Reshaping a nanobody against a PadR family regulator

The target was a PadR family transcriptional regulator from Micromonosporaceae, or possibly one domain of it. The binder was a nanobody of 119 residues, numbered here sequentially along the chain rather than by an antibody scheme. All structures and binding outcomes below are computed predictions, and none came from an experiment.

Target sequence: MDTTQLLKGVLDLACLAALRDEDGYGYDILRRLRMSGLTEVGDASVYGTLRRLFNAGLLTTYVVPSDEGPHRKYYALNTAGRAELQRSGKIWHGFASTMDDLLRERETA

Starting nanobody: EVQLVESGGGLVQPGGSLRLSCAASGFTFSDGGMSWVRQAPGKGLEWVSYIFRSGKRANYADSVKGRFTISRDNSKNTLYLQMNSLRAEDTASYYCARYHVEIGLLDVWGQGTLVTVSS

Here is the predicted structure of the unmutated complex.
Amino acid sequence: MDTTQLLKGVLDLACLAALRDEDGYGYDILRRLRMSGLTEVGDASVYGTLRRLFNAGLLTTYVVPSDEGPHRKYYALNTAGRAELQRSGKIWHGFASTMDDLLRERETA
Amino acid sequence: EVQLVESGGGLVQPGGSLRLSCAASGFTFSDGGMSWVRQAPGKGLEWVSYIFRSGKRANYADSVKGRFTISRDNSKNTLYLQMNSLRAEDTASYYCARYHVEIGLLDVWGQGTLVTVSS
């Protein structure tokens, strides 16, 4: 099992988490994920995930007005998206704790 | 009830400065971005600036870059616009507006505060 296979199971949660503190366009989110240590994540995976989360009703999109320069589509967590982040975060915490326990070497005393 | 109330407008000479405030109530201020929009007498609406919900990033219209600074204090539910090096063409009513977190459009506006830049 490699990092790409692990990412398939968590990328929705990772993208929601990347939007927790600030809205972002696709490259912002990719950059935040990579800086957090998910260095194998690719553009197509992030954009596909954002599309899936938007279609699921968890994100709002908007365009910031600008006279010149790039017009960018920003993603934001809506109310449902913030609730899903909290819910899925709790599930992840429980799962991660279980996996940490399973992977820990134990004394046989 | 959702409300936005602007203040700080007035009469100022060219080259002068003003600081506008926008007090927000009735919603979770930190959930979304905010804009300043202005309307010169007899003219249409002109977007001035946008600040993201964290307050750490902002966009400006070319006509105000380097002269105006948008900021927000999420603990006080207040949006600000620092206007420096004011020019006659900055004369307008200035409105704060919020982006609705569910639809991504400006939906609530303040009453506006008048800024007049005149010799």

The site on the target had an acidic loop, D21 to D23, followed by a helix carrying D28 and R32. Its strands supplied T60, Y62 and Y74, with V64 and P65 in an adjoining loop, and another helix held T79 and R82. The nanobody's CDR2 faced the acidic loop and the tyrosines, CDR3 reached T60, Y62 and T79, and CDR1 met R82. A script chose the replacements, and each design was built on and compared with the best so far, called the baseline.

With R53Y and S54K in CDR2 and E102T in CDR3, the binder was predicted to rank far below the baseline. R53 had formed a salt bridge with the target's D23 and hydrogen bonded to the backbone of its L19 and R20. S54 had hydrogen bonded to the target's E22, and E102 to its T60 backbone and T79. The variant could not be placed reliably, so the loss could not be traced to any one replacement.

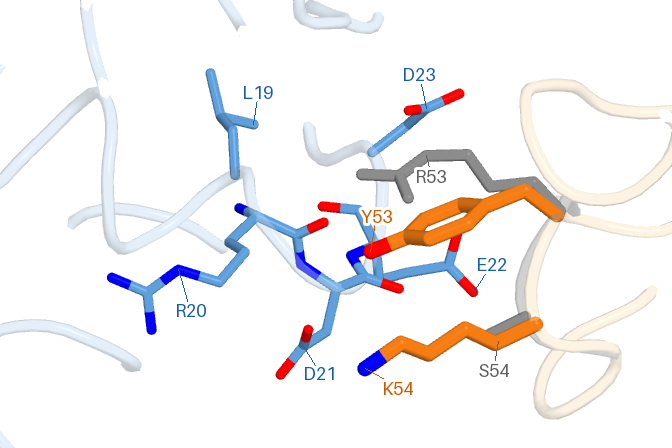
R53Y and S54K near the target's L19 to D23, with the variant laid onto the earlier pose, old side chains in gray, new ones in orange and target residues in blue. Here and below, any dashes link polar atoms that lie close in one sampled model; the discussion ignores those that don't recur across predictions.

For the design with Y50N and R57I in CDR2 and V101T in CDR3, modelled binding deteriorated sharply. Y50 had rested against the target's Y62 and V64, R57 had paired with its D28, and V101 had made a backbone hydrogen bond to its T60. No dependable pose emerged. Giving up an aromatic ring and a salt bridge together was a plausible cause.

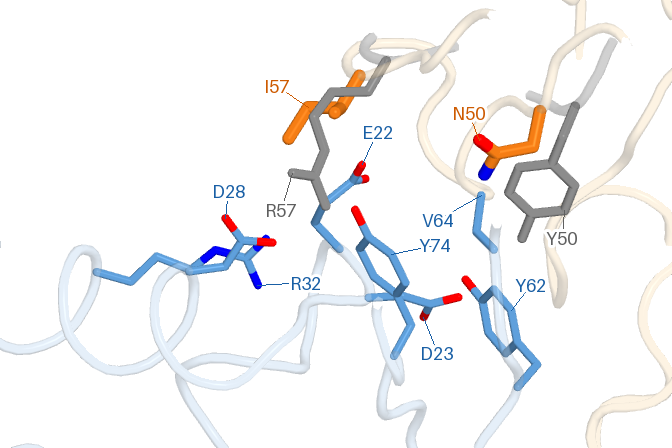
R57I and Y50N, with the target's E22, D23, D28, Y62 and V64.

When Y50V and S54N went into CDR2 along with Y99R in CDR3, predicted affinity fell a long way. Both binder tyrosines had lain against the target's Y62, while S54 had bonded to its E22. The new arrangement was uncertain, but a short valine and a charged arginine may have covered that ring poorly.

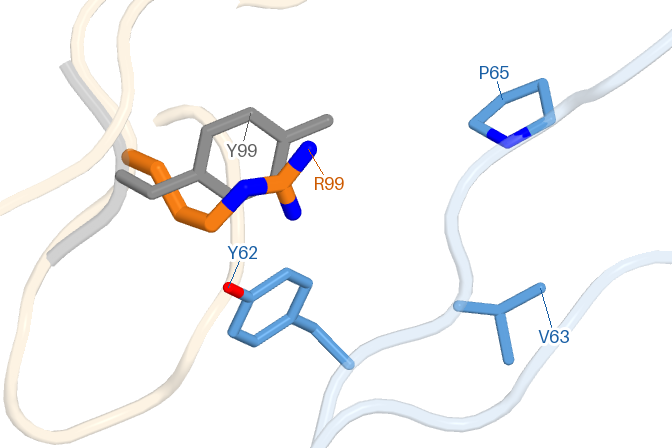
Y99R, with the target's Y62, V63 and P65.

Under R53F and N59S in CDR2 and Y99N in CDR3, computed affinity moved steeply downward. N59 had only grazed the target's V64, whereas R53 had engaged its acidic loop and Y99 its Y62. Phenylalanine cannot make arginine's hydrogen bonds, and asparagine offers little greasy surface. Either might have mattered, though without a trustworthy pose this was only inference. The starting sequence remained the baseline.

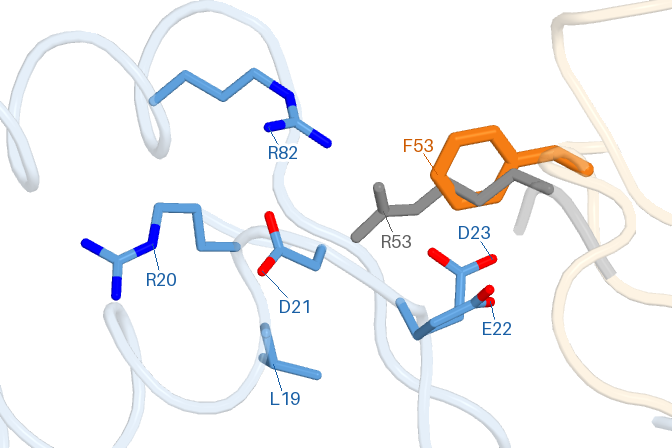
R53F, with the target's L19 to D23 and R82.

With Y50F alone, the binder was predicted to rank above the baseline. This CDR2 replacement removed only a hydroxyl group, so the hydrogen bond to the target's Y62 disappeared while the ring stayed against Y62 and V64. A partly buried hydroxyl has to give up its bonds to water, and this one may not have repaid the cost. F50 was carried forward.

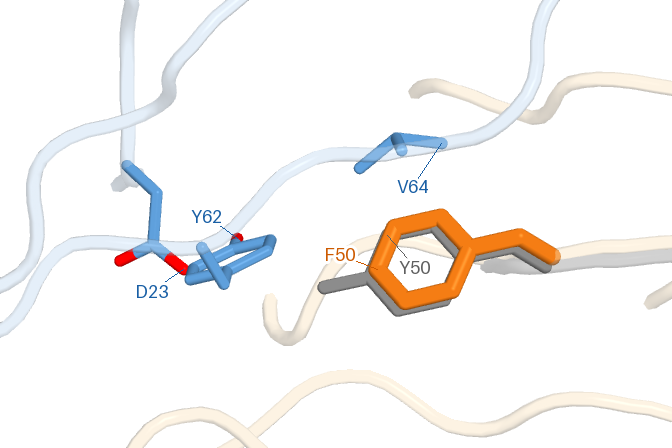
Y50F, with the target's D23, Y62 and V64.

For the F52W variant, predicted binding deteriorated badly. F52, also in CDR2, had nestled against the target's E22, V64 and Y74. With tryptophan there, the complex had no convincing pose. The larger ring system may have been awkward to fit among those neighbours.

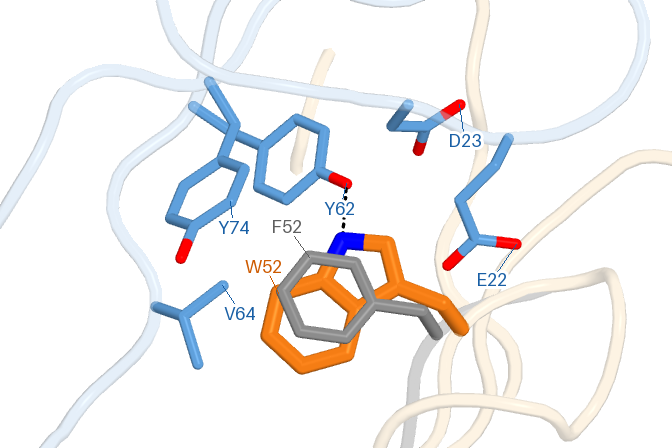
F52W, with the target's E22, D23, Y62, V64 and Y74.

When Y99H went into CDR3, expected affinity fell. Tyrosine had leaned on the target's Y62, but histidine kept no lasting contact with the target. Its smaller, more polar ring probably made a poorer partner for that aromatic surface.

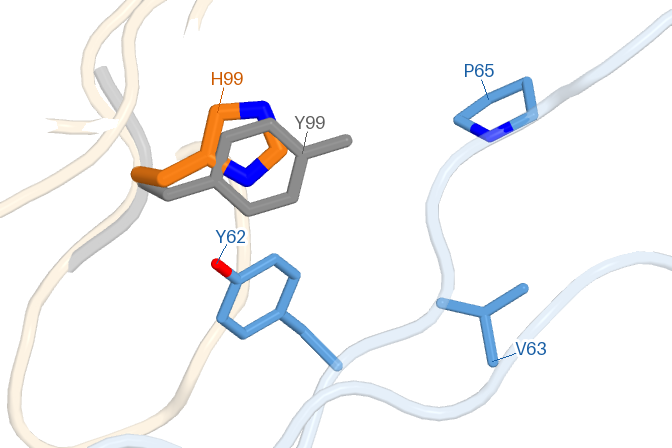
Y99H, with the target's Y62, V63 and P65.

Under G104K in CDR3, modelled affinity moved downward. Glycine had just brushed the target's T60 to Y62, and lysine added a hydrogen bond to the T61 backbone. Elsewhere S54 gained contact with the target's E22, and V101 with its Y62. However, F50 came away from the target's Y62, N59 left its V64, and V101 lost the backbone bond to its T60. The long side chain seemed to shift the interface at a cost greater than the new contacts were worth.

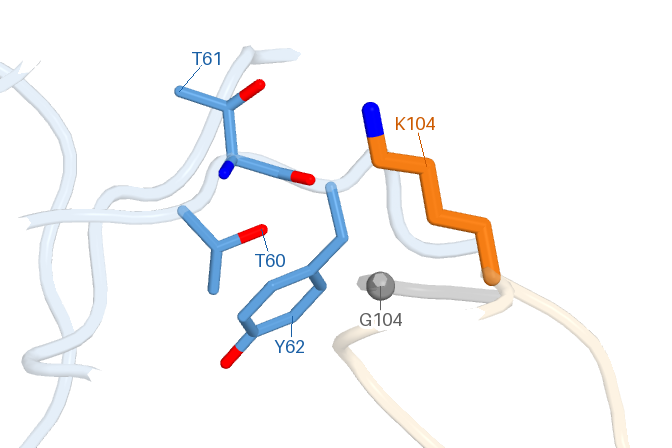
G104K, with the target's T60, T61 and Y62.

With D31W in CDR1, R53N in CDR2 and E102D in CDR3, the binder was predicted to outrank the baseline. W31 lay against the target's R82 in place of a salt bridge, a familiar pairing of an aromatic face with arginine. N53 gave up arginine's salt bridge and its reach to the target's L19 and R20, but touched E22 and hydrogen bonded to the side chain and backbone of D23. D102 kept glutamate's bonds to the target's T79.

Nearby, R57 gained a salt bridge with the target's E22 and a bond to its D23 backbone, while S54 took up contact with E22 and F52 lost it. The shorter residue at 53 may have let CDR2 settle better against the acidic loop, but the credit could not be divided. All three replacements joined the baseline.

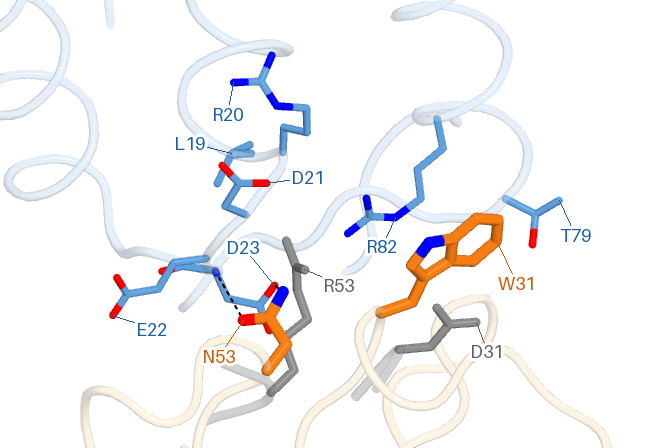
R53N and D31W, with the target's L19 to D23, T79 and R82.

For the design with H100P, V101T and I103D, all in CDR3, computed binding deteriorated greatly. H100 had made no consistent contact and I103 had only skimmed the target's T60, while V101 had bonded to T60 through the backbone. No reliable pose was found. Proline restricts a backbone, and the other two replacements made greasy positions polar, so the loop's shape may have suffered.

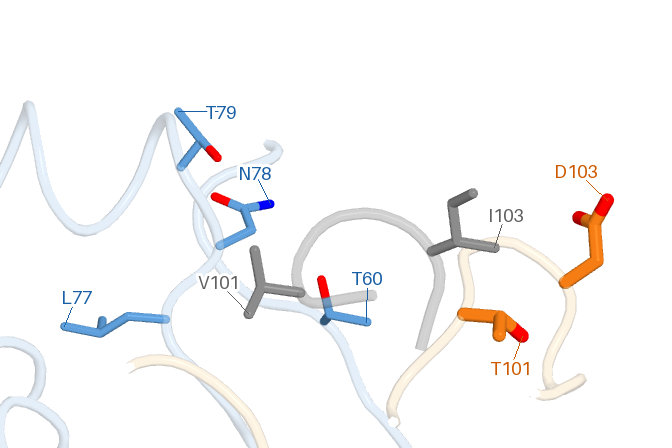
V101T and I103D near the target's T60 and L77 to T79, with the variant laid onto the earlier pose.

When W31D, F50Y and N53R restored three starting residues, predicted affinity fell heavily. D31 again formed a salt bridge with the target's R82, Y50 hydrogen bonded to its Y62, and R53 paired with its D23. But R53 also sat near the like charge of the target's R82, and R57 lost its bridge to E22. Recovering attractive-looking polar contacts had not made a better design. Since D102 was still present, that replacement could not sustain the gains by itself.

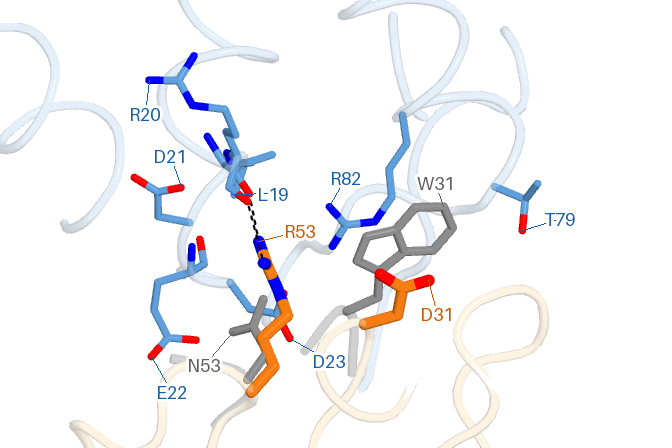
N53R and W31D, with the target's L19 to D23, T79 and R82.

Under F50Y and F52Y in CDR2 and V101I in CDR3, expected affinity moved far downward. F50 had covered the target's Y62 and V64, F52 had met its Y74, and V101 had held the backbone bond to its T60. The variant's placement was unresolved. The hydroxyl at 50 had already been disfavored on its own, though the second hydroxyl and the bulkier isoleucine may also have contributed.

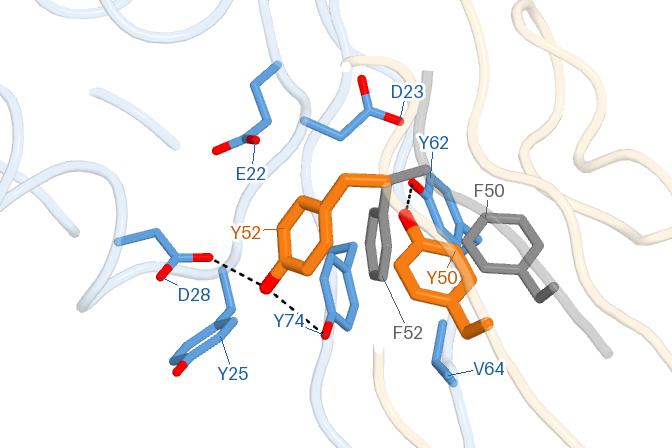
F52Y and F50Y, with the target's D23, D28, Y62, V64 and Y74.

With S54L, R57K and N59F in CDR2, the binder was predicted to rank far beneath the baseline. S54 had touched the target's E22, R57 had bridged its E22 and D28, and N59 had met its V64 and bonded to the P65 backbone. No credible pose remained. Lysine keeps the charge but lacks arginine's broad hydrogen-bonding head, and the other replacements added greasy bulk, so several explanations were possible.

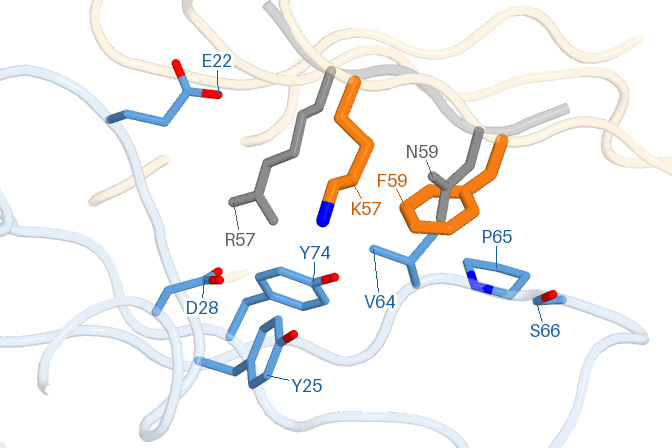
R57K and N59F, with the target's E22, D28, V64 and P65.

For F52W, now tried on the newer baseline, modelled binding deteriorated. Phenylalanine had contacted the target's Y74, and tryptophan kept that contact, reached V64 and hydrogen bonded to Y62. These additions did not explain the decline, but phenylalanine had now been preferred in both backgrounds.

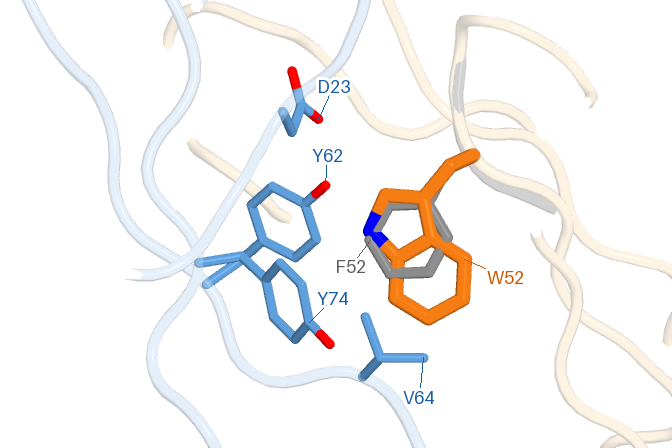
F52W, with the target's D23, Y62, V64 and Y74.

When Y99M went into CDR3, predicted affinity rose. By this baseline, Y99 no longer held a stable contact with the target, whereas methionine settled against the target's Y62. A flexible, nonpolar side chain could probably adapt to that ring better than tyrosine, and without the polarity that histidine had brought. M99 was carried forward.

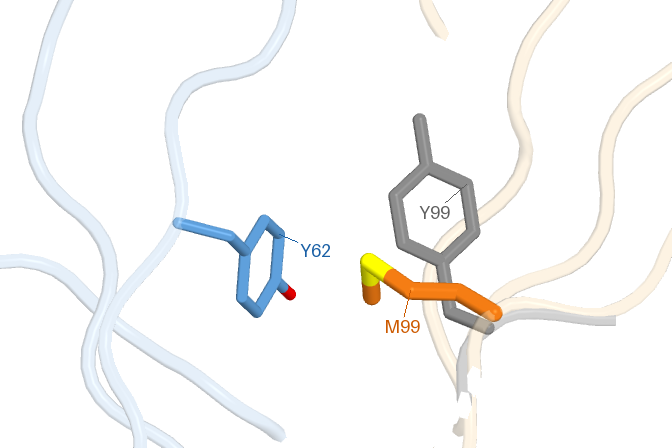
Y99M, with the target's Y62.

Under N59A in CDR2, computed affinity hardly moved. Asparagine had rested on the target's V64 and hydrogen bonded to its P65 backbone, while alanine only grazed both. Those contacts apparently added little overall, and the baseline kept N59.

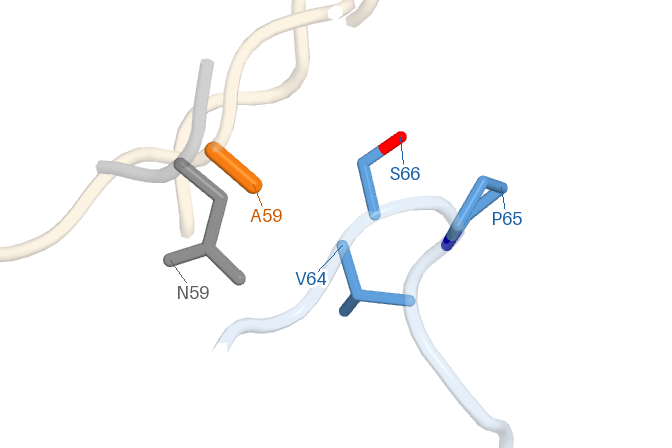
N59A, with the target's V64, P65 and S66.

The best design overall was therefore the one carrying D31W, Y50F, R53N, Y99M and E102D. It was predicted to bind far better than the start, and its interface was modelled with confidence.

Final nanobody: EVQLVESGGGLVQPGGSLRLSCAASGFTFSWGGMSWVRQAPGKGLEWVSFIFNSGKRANYADSVKGRFTISRDNSKNTLYLQMNSLRAEDTASYYCARMHVDIGLLDVWGQGTLVTVSS

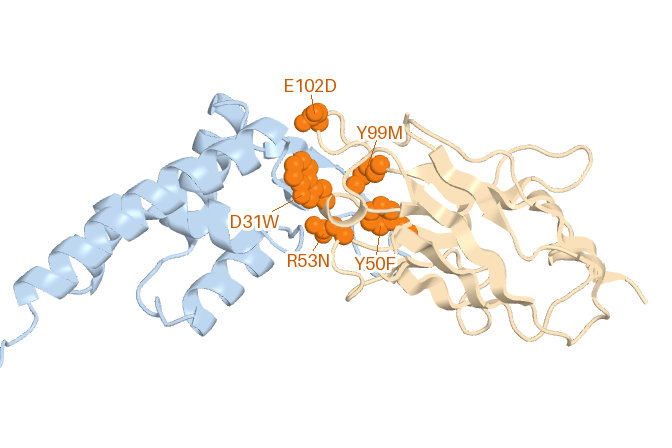
The whole final complex, with the target in pale blue, the binder in pale orange and the side chains that differ from the start as orange spheres.

The predictions favored nonpolar cover for the target's Y62, V64 and Y74. Single replacements gave the clearest evidence: phenylalanine over tyrosine at binder position 50, phenylalanine over tryptophan at 52, and methionine over tyrosine at 99, where histidine did worse than tyrosine. The framework's W47 extended this cover to the target's P65, while position 59 tolerated alanine.

Around that patch, the favored design met the target's E22, D23 and D28 with small polar residues at 53 and 54 and arginine at 57. It placed W31 on the target's R82, D102 at its T79 and the backbone of V101 against its T60. These preferences were less certain, because those positions only changed in groups. The predictions argued against lysine at 104, extra bulk at 52 and polar groups at 50, and against keeping a replacement merely because it added a hydrogen bond or salt bridge.